Scientist: The surface in question is a patch of helix and loop on a CdiI immunity protein domain-containing protein from Comamonadaceae, and a nanobody covers it.

The target sequence is: MRFELIDHLTKVYFGQDADILFGETGAEIMASYRESSTPAELAALRAEIADYLGSHDDVEAAFARDFPRDYIPEDFGTSAKQFLDSVLAAVQ

The starting nanobody, numbered sequentially along its chain, is: QVQLQESGGGLVQAGGSLRLSCAASGTLSPRNIMGWYRQAPGKEREFVAAISSSGRTKYADSVKGRFTISRDNAKNTVYLQMNSLKPEDTAVYYCAVKLFYIEPGTTETYWGQGTQVTVSS

Predicted starting complex, target first:
Amino acid sequence: MRFELIDHLTKVYFGQDADILFGETGAEIMASYRESSTPAELAALRAEIADYLGSHDDVEAAFARDFPRDYIPEDFGTSAKQFLDSVLAAVQ
Amino acid sequence: QVQLQESGGGLVQAGGSLRLSCAASGTLSPRNIMGWYRQAPGKEREFVAAISSSGRTKYADSVKGRFTISRDNAKNTVYLQMNSLKPEDTAVYYCAVKLFYIEPGTTETYWGQGTQVTVSS
């Protein structure tokens, strides 16, 4: 699957019960993600996000359809672009 | 597999207190949620409270300030302290454990058999 890491992140880390499992903020959730990830996995996620952003003219519509999130923390915004940019910043 | 055993239910007058316990046997994944749900006659099962393996808690609005959830990770046991009980709290209370497997990103949910709580006016 081309975007399997984005799928895993959104389904698992920003899914139902994310606030009780990983943290109340996007920053806290991403700290948990980094803790369980290797540098190679973090680099792969960054590359996947860059590929996704470069492959879609209407990222907002595509992302909402492909990778719905049940938990939307305020610090990561509500748009797909804001979310993906915040994830990129967290895994630099 | 995980088996759950609830205890502590019973009959109590309004304004009273009860403490429910639920012990889990078997192996729990490192990331898990233990919680309580309840079902009154003729109603759907509803969420009451949950506590994660890291100690984060969540409560239904109807019980906030009256109920306190806690857990003992060494015993794999969750507790529900129920204070200021009301007749509308009358229900069968079910313990639940959700095991969360980060890879491959799946969950498993186990339920207890339930314990009756009856609050008389």
């Amino acid at each position: 699957m081309r975007f399997e890491l984005i799928d895993h992140l959104t389904k698992v880390y920003f899914g139902q019960d994310a606030d009780i499992l990983f943290g109340e903020t996007g920053a806290e959730i991403m700290a948990s993600y980094r803790e369980s990830s290797t540098p190679a996995e973090l680099a792969a996620l960054r590359a996947e996000i860059a590929d996704y952003l470069g492959s879609h003219d209407d990222v907002e519509a595509a992302f909402a359809r492909d990778f719905p999130r049940d938990y939307i923390p305020e610090d990561f915004g509500t748009s797909a672009k804001q979310f993906l940019d915040s994830v990129l910043a967290a895994v630099q | 597999q995980v088996q759950l055993q609830e205890s502590g239910g019973g009959l109590v007058q309004a304004g009273g207190s009860l403490r429910l316990s639920c012990a889990a046997s078997g192996t729990l994944s490192p990331r898990n949620i233990m919680g309580w749900y309840r079902q009154a006659p003729g109603k759907e099962r509803e969420f009451v409270a949950a506590i994660s393996s890291s100690g984060r808690t969540k409560y239904a609005d109807s019980v906030k300030g009256r109920f306190t959830i806690s857990r003992d990770n060494a015993k794999n046991t969750v507790y529900l302290q129920m204070n200021s009980l009301k007749p509308e709290d009358t229900a069968v209370y079910y313990c639940a454990v959700k095991l969360f497997y980060i890879e491959p990103g799946t969950t498993e949910t186990y339920w207890g058999q339930g314990t009756q709580v009856t609050v008389s006016s």

Colleague: The binder's R31, I33, S52, R56, F100 and I102 cover the target's hydrophobic I20, L21, F22 and Y13, while binder K98 forms a salt bridge with target D17. All structures and verdicts here come from computation, not measurement.

Scientist: Is the R56E variant predicted to be a tighter or looser binder than the start?

Colleague: Looser, by prediction. R56 in CDR2 lies against target I20, whereas glutamate yields no reliable pose. The nearby acidic target residues D19, E24 and E28 may repel it.

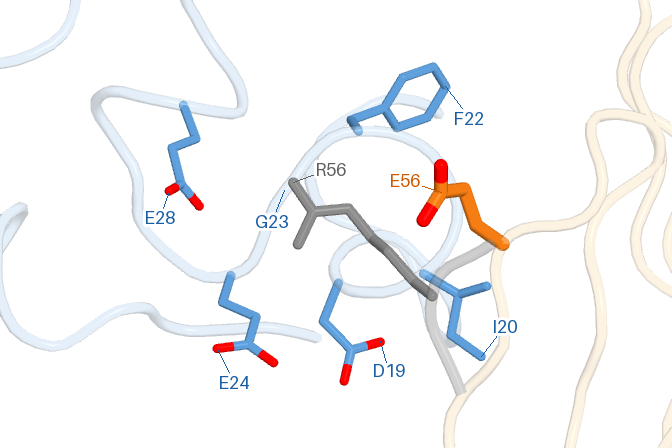
R56E near target I20 and E24, with the old side chain gray, the new one orange and target residues blue. The close-ups each come from a single predicted structure, whose polar contacts are dashed; a bond that most other predictions lack is treated as absent in the text.

Scientist: A50P/K98R: good idea or bad?

Colleague: Bad; predicted binding drops. A50 grazes target I20 and K98 pairs with D17, but the variant cannot be placed with confidence. Proline may strain the strand, or arginine may fit poorly.

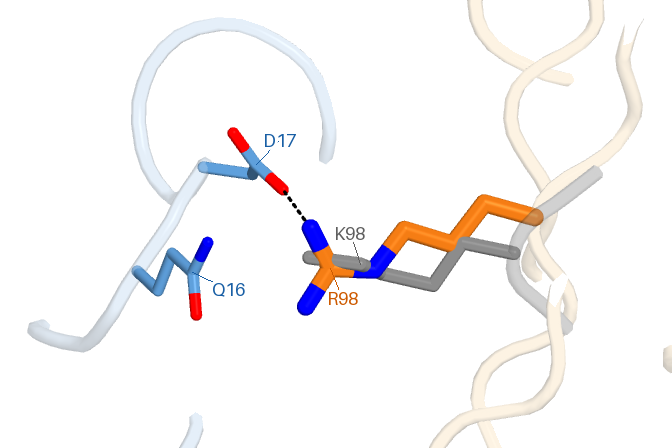
K98R beside target Q16 and D17.

Scientist: How does predicted affinity respond to L99N/T106I?

Colleague: It rises, making this the current lead. Neither CDR3 position holds a steady target contact before or after, but binder I102 gains a backbone hydrogen bond to target H8. The loop may settle differently.

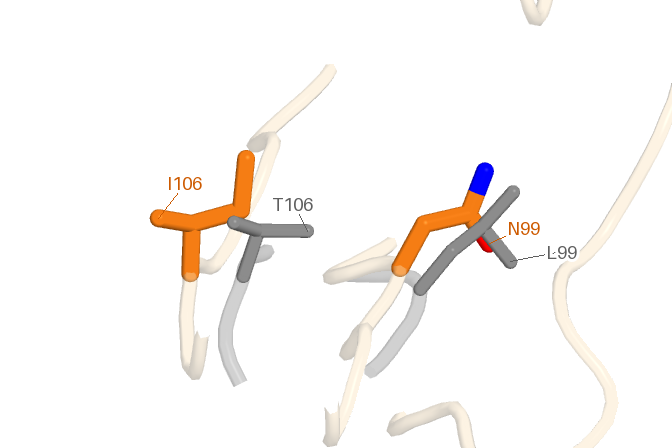
L99N/T106I, with no target residue close enough to draw.

Scientist: Would I102Y/P104T be expected to raise or lower binding?

Colleague: It is predicted to raise it, so both changes stay. Isoleucine touches target V12 and bonds to H8 through its backbone. Tyrosine rests against H8, V12 and Y13 and hydrogen-bonds to Y13, plausibly suiting this partly aromatic, partly polar patch. T104 newly brushes target K11 and V12, so credit is uncertain. Binder R31 loosens its contact with F22.

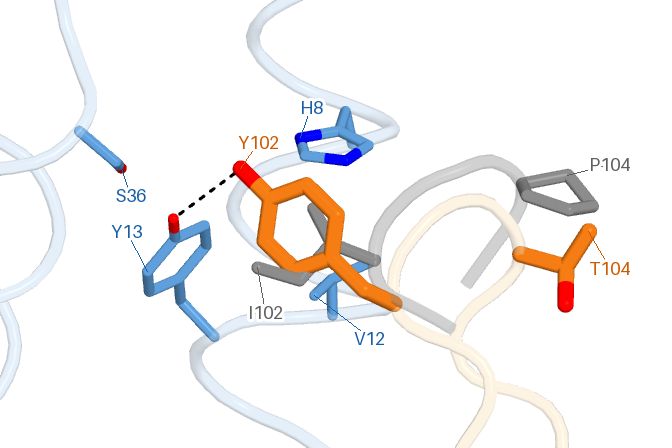
I102Y/P104T beside target H8, V12 and Y13.

Scientist: Is R56W/T57K predicted to hold the target more firmly than the current lead?

Colleague: No, far less firmly in the model. R56 now lies along target I20 and F22 and hydrogen-bonds to the F22 backbone, while T57 skims I20. The variant has no dependable pose; perhaps the rigid tryptophan cannot match arginine's reach.

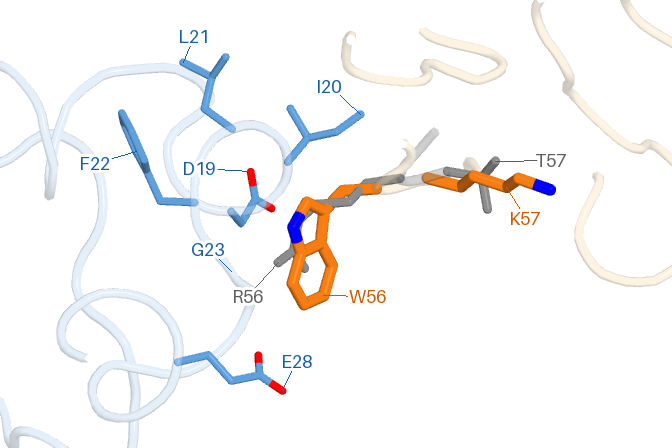
R56W/T57K near target I20 and F22.

Scientist: Is S52M/R56N modelled as tighter or looser?

Colleague: Predicted to be much looser, again without a trustworthy pose. Methionine may crowd target I20 where the small S52 fits, and asparagine is probably too short to replace R56's contacts.

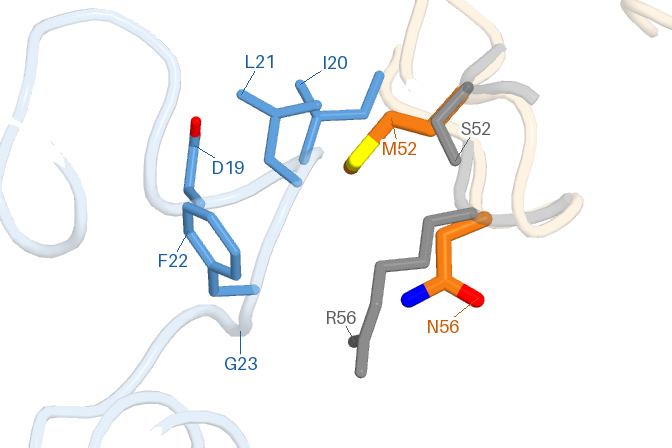
S52M/R56N laid onto the earlier design's pose, near target I20 and F22.

Scientist: Is R31I good or bad for predicted binding?

Colleague: Good; computed affinity rises, and it joins the current lead. This CDR1 position trades a faint contact with target F22 for a faint one with L21. A nonpolar side chain may suit these hydrophobic neighbors, though the contacts explain little.

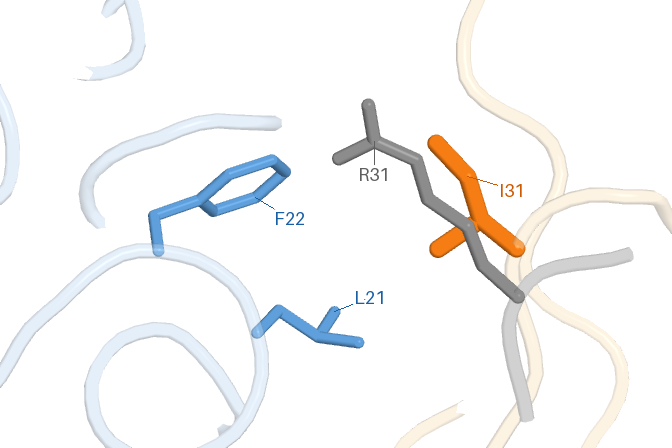
R31I beside target L21 and F22.

Scientist: What does S52N/Y102S do to predicted affinity?

Colleague: It falls sharply. N52 keeps serine's contact with target I20 and hydrogen-bonds to its backbone. S102, however, only grazes H8 and V12, losing tyrosine's packing and its bonds to H8 and Y13. That seems the likelier cause.

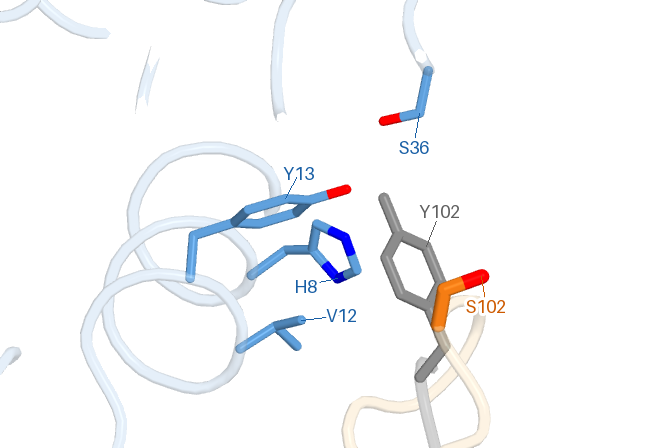
Y102S near target H8, V12 and Y13.

Scientist: Is S52R/R56W predicted to raise or lower binding?

Colleague: Lower it greatly, the prediction says, and no convincing pose emerges. Arginine is probably too bulky for serine's place against target I20, and R56's hold on I20 and F22 is given up too.

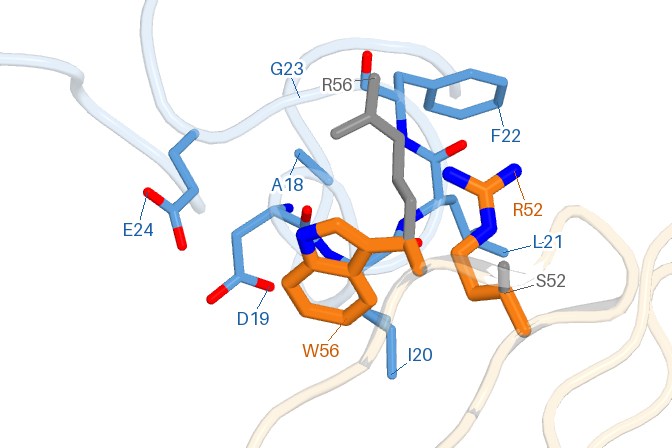
S52R/R56W laid onto the earlier design's pose, near target I20, L21 and F22.

Scientist: Is N32L/S54R expected to bind more firmly?

Colleague: No, less firmly, as modelled. Position 32 has no lasting target contact either way, and R54 loses serine's light touch on target L21. Such small differences leave the drop largely unexplained.

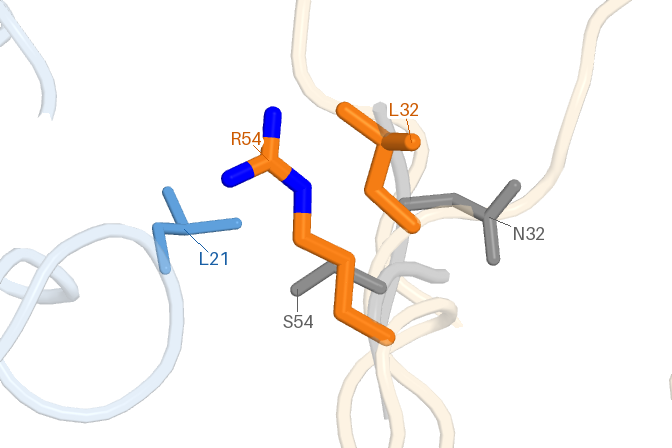
N32L/S54R near target L21.

Scientist: Is the computed hold tighter or looser with S29P/Y102I?

Colleague: Far looser, by prediction. Isoleucine keeps the backbone bond to target H8 and meets V12, Y13 and F22, but loses the packing against H8 and the hydrogen bond to Y13. Hydrophobic bulk alone seems insufficient. Position 29 stays off the target, though proline could disturb CDR1.

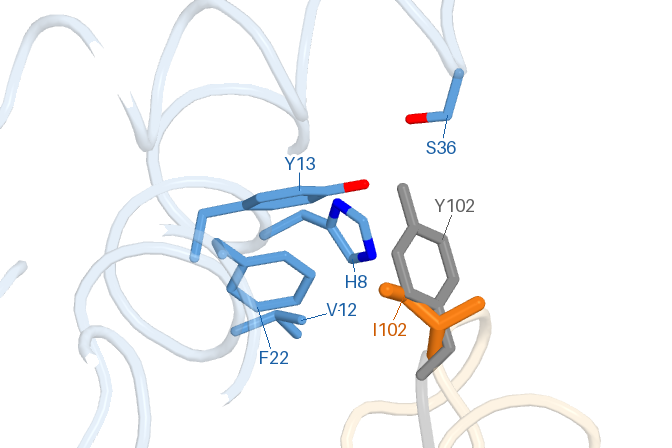
Y102I among target H8, V12, Y13 and F22.

Scientist: Is K58G a good idea?

Colleague: No; predicted binding drops. K58 in CDR2 forms a salt bridge with target D19, while glycine merely skims I20. As a lone change, it suggests that the charge pair matters.

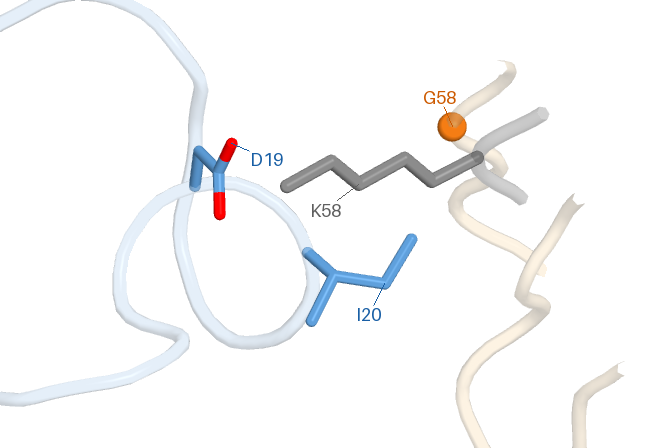
K58G near target D19 and I20.

Scientist: How does predicted affinity move with T57F/F100M?

Colleague: It rises, and this becomes the current lead. F57 brushes target I20, where threonine has no steady contact. M100 keeps phenylalanine's contacts with V12 and F22 but releases L21. Binder S54 gains a hydrogen bond to the L21 backbone, and K58 settles against I20. CDR2 may seat better, though neither change can claim the credit alone.

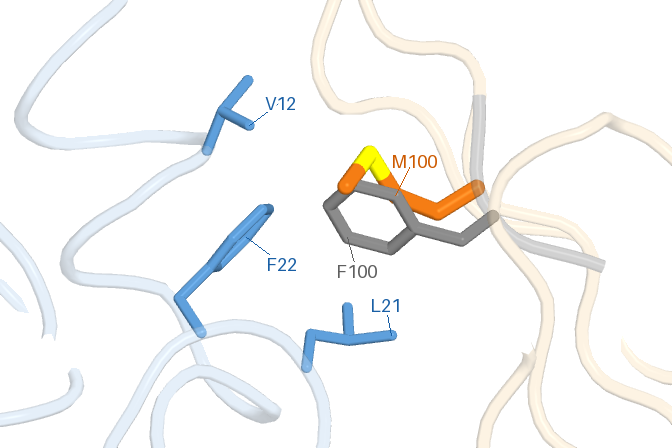
F100M beside target V12, L21 and F22.

Scientist: Would F57T/Y102N raise or lower predicted binding?

Colleague: A steep fall is expected. T57 skims target I20 much as phenylalanine does, though binder K58 slips off I20. N102 keeps only the backbone bond to H8, so losing the ring's contacts with H8, V12 and Y13 probably hurts most.

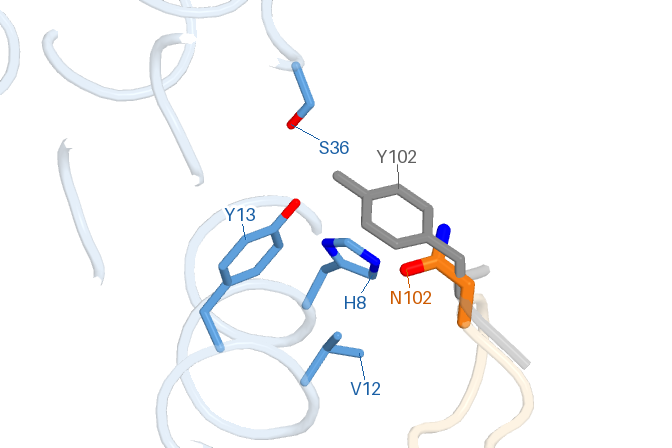
Y102N near target H8, V12 and Y13.

Scientist: Is I31T/A50Q predicted to give a firmer hold?

Colleague: No, a much weaker one in the model. I31 now sits against target L21, which threonine hardly reaches. Q50 presses on I20 more than alanine does, and binder M100 gains L21, but S54 loses its bond to L21 and K98 its packing against D17. Glutamine may be wedging the surfaces apart.

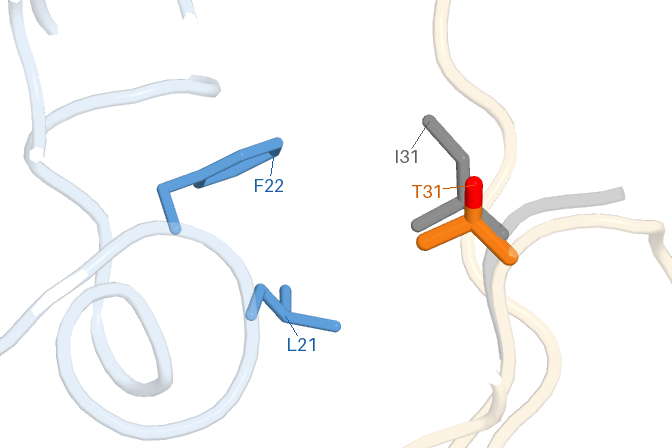
I31T beside target L21 and F22.

Scientist: Is Y102K/E103D expected to be tighter or looser?

Colleague: Predicted to be much looser. Lysine keeps just the backbone bond to target H8, presumably lacking tyrosine's flat packing surface. Position 103 grazes H8 either way. Binder M100 shifts from F22 to L21, and S54 loses its hydrogen bond.

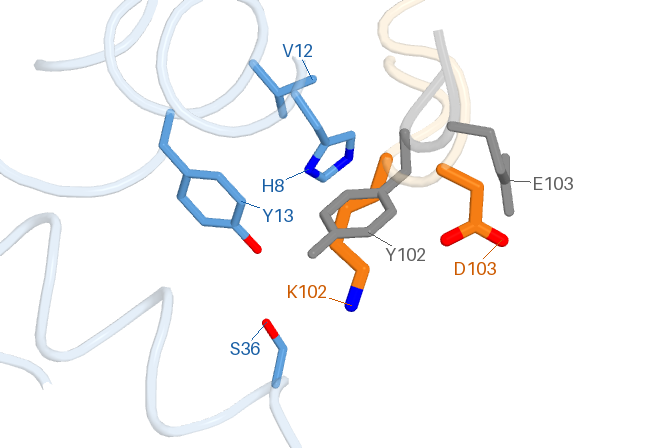
Y102K/E103D near target H8, V12 and Y13.

Scientist: K98N: good or bad for predicted binding?

Colleague: Bad; computed binding drops. Lysine lies against target D17 and forms a salt bridge with it, while the short, neutral asparagine scarcely reaches it. The S54 bond to L21 and the K58 contact with I20 also vanish, suggesting that this charge pair steadies the wider interface.

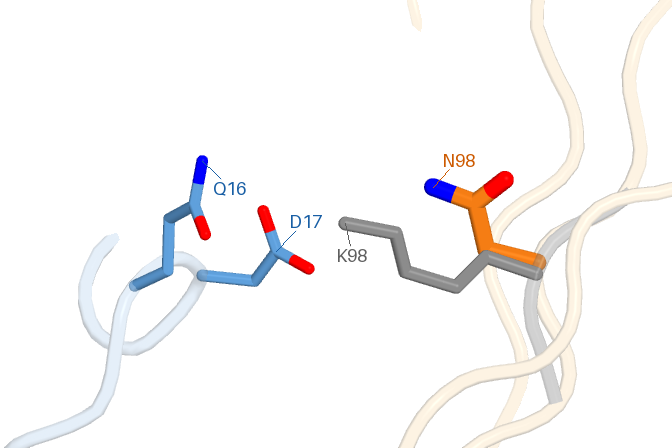
K98N beside target Q16 and D17.

Scientist: Which design comes out best over all the rounds?

Colleague: The one carrying R31I/T57F/L99N/F100M/I102Y/P104T/T106I. It is predicted to bind far better than the start, with a confidently modelled interface.

Its sequence is: QVQLQESGGGLVQAGGSLRLSCAASGTLSPINIMGWYRQAPGKEREFVAAISSSGRFKYADSVKGRFTISRDNAKNTVYLQMNSLKPEDTAVYYCAVKNMYYETGITETYWGQGTQVTVSS

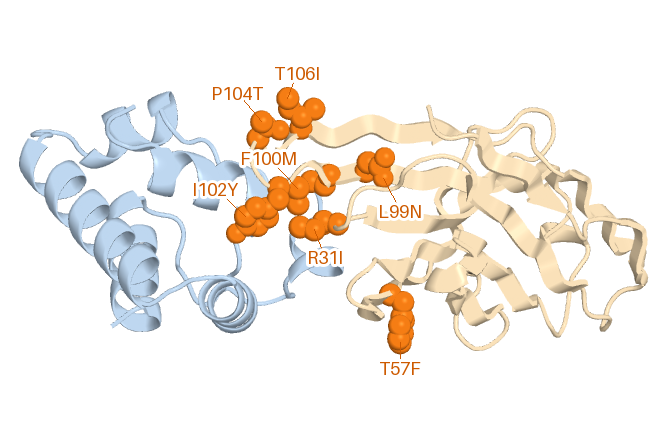
The final complex, with the target pale blue, the binder pale orange and side chains that differ from the start as orange spheres.

Scientist: So what does this target want from a binder?

Colleague: The predictions favor nonpolar cover for the target's I20, L21, F22 and V12, supplied by binder I31, I33 and M100. Small polar S52 and S54 and the long R56 hydrogen-bond to the backbone of that hydrophobic stretch. Lysines at binder positions 58 and 98 pair with target D19 and D17, and tyrosine at 102 both packs and hydrogen-bonds at H8, V12 and Y13.

They disfavor removing either lysine or putting an acid at 56. Every variant that replaces R56 or Y102, or enlarges 50 or 52, also fares worse, though most of those carry a second change that could share the blame.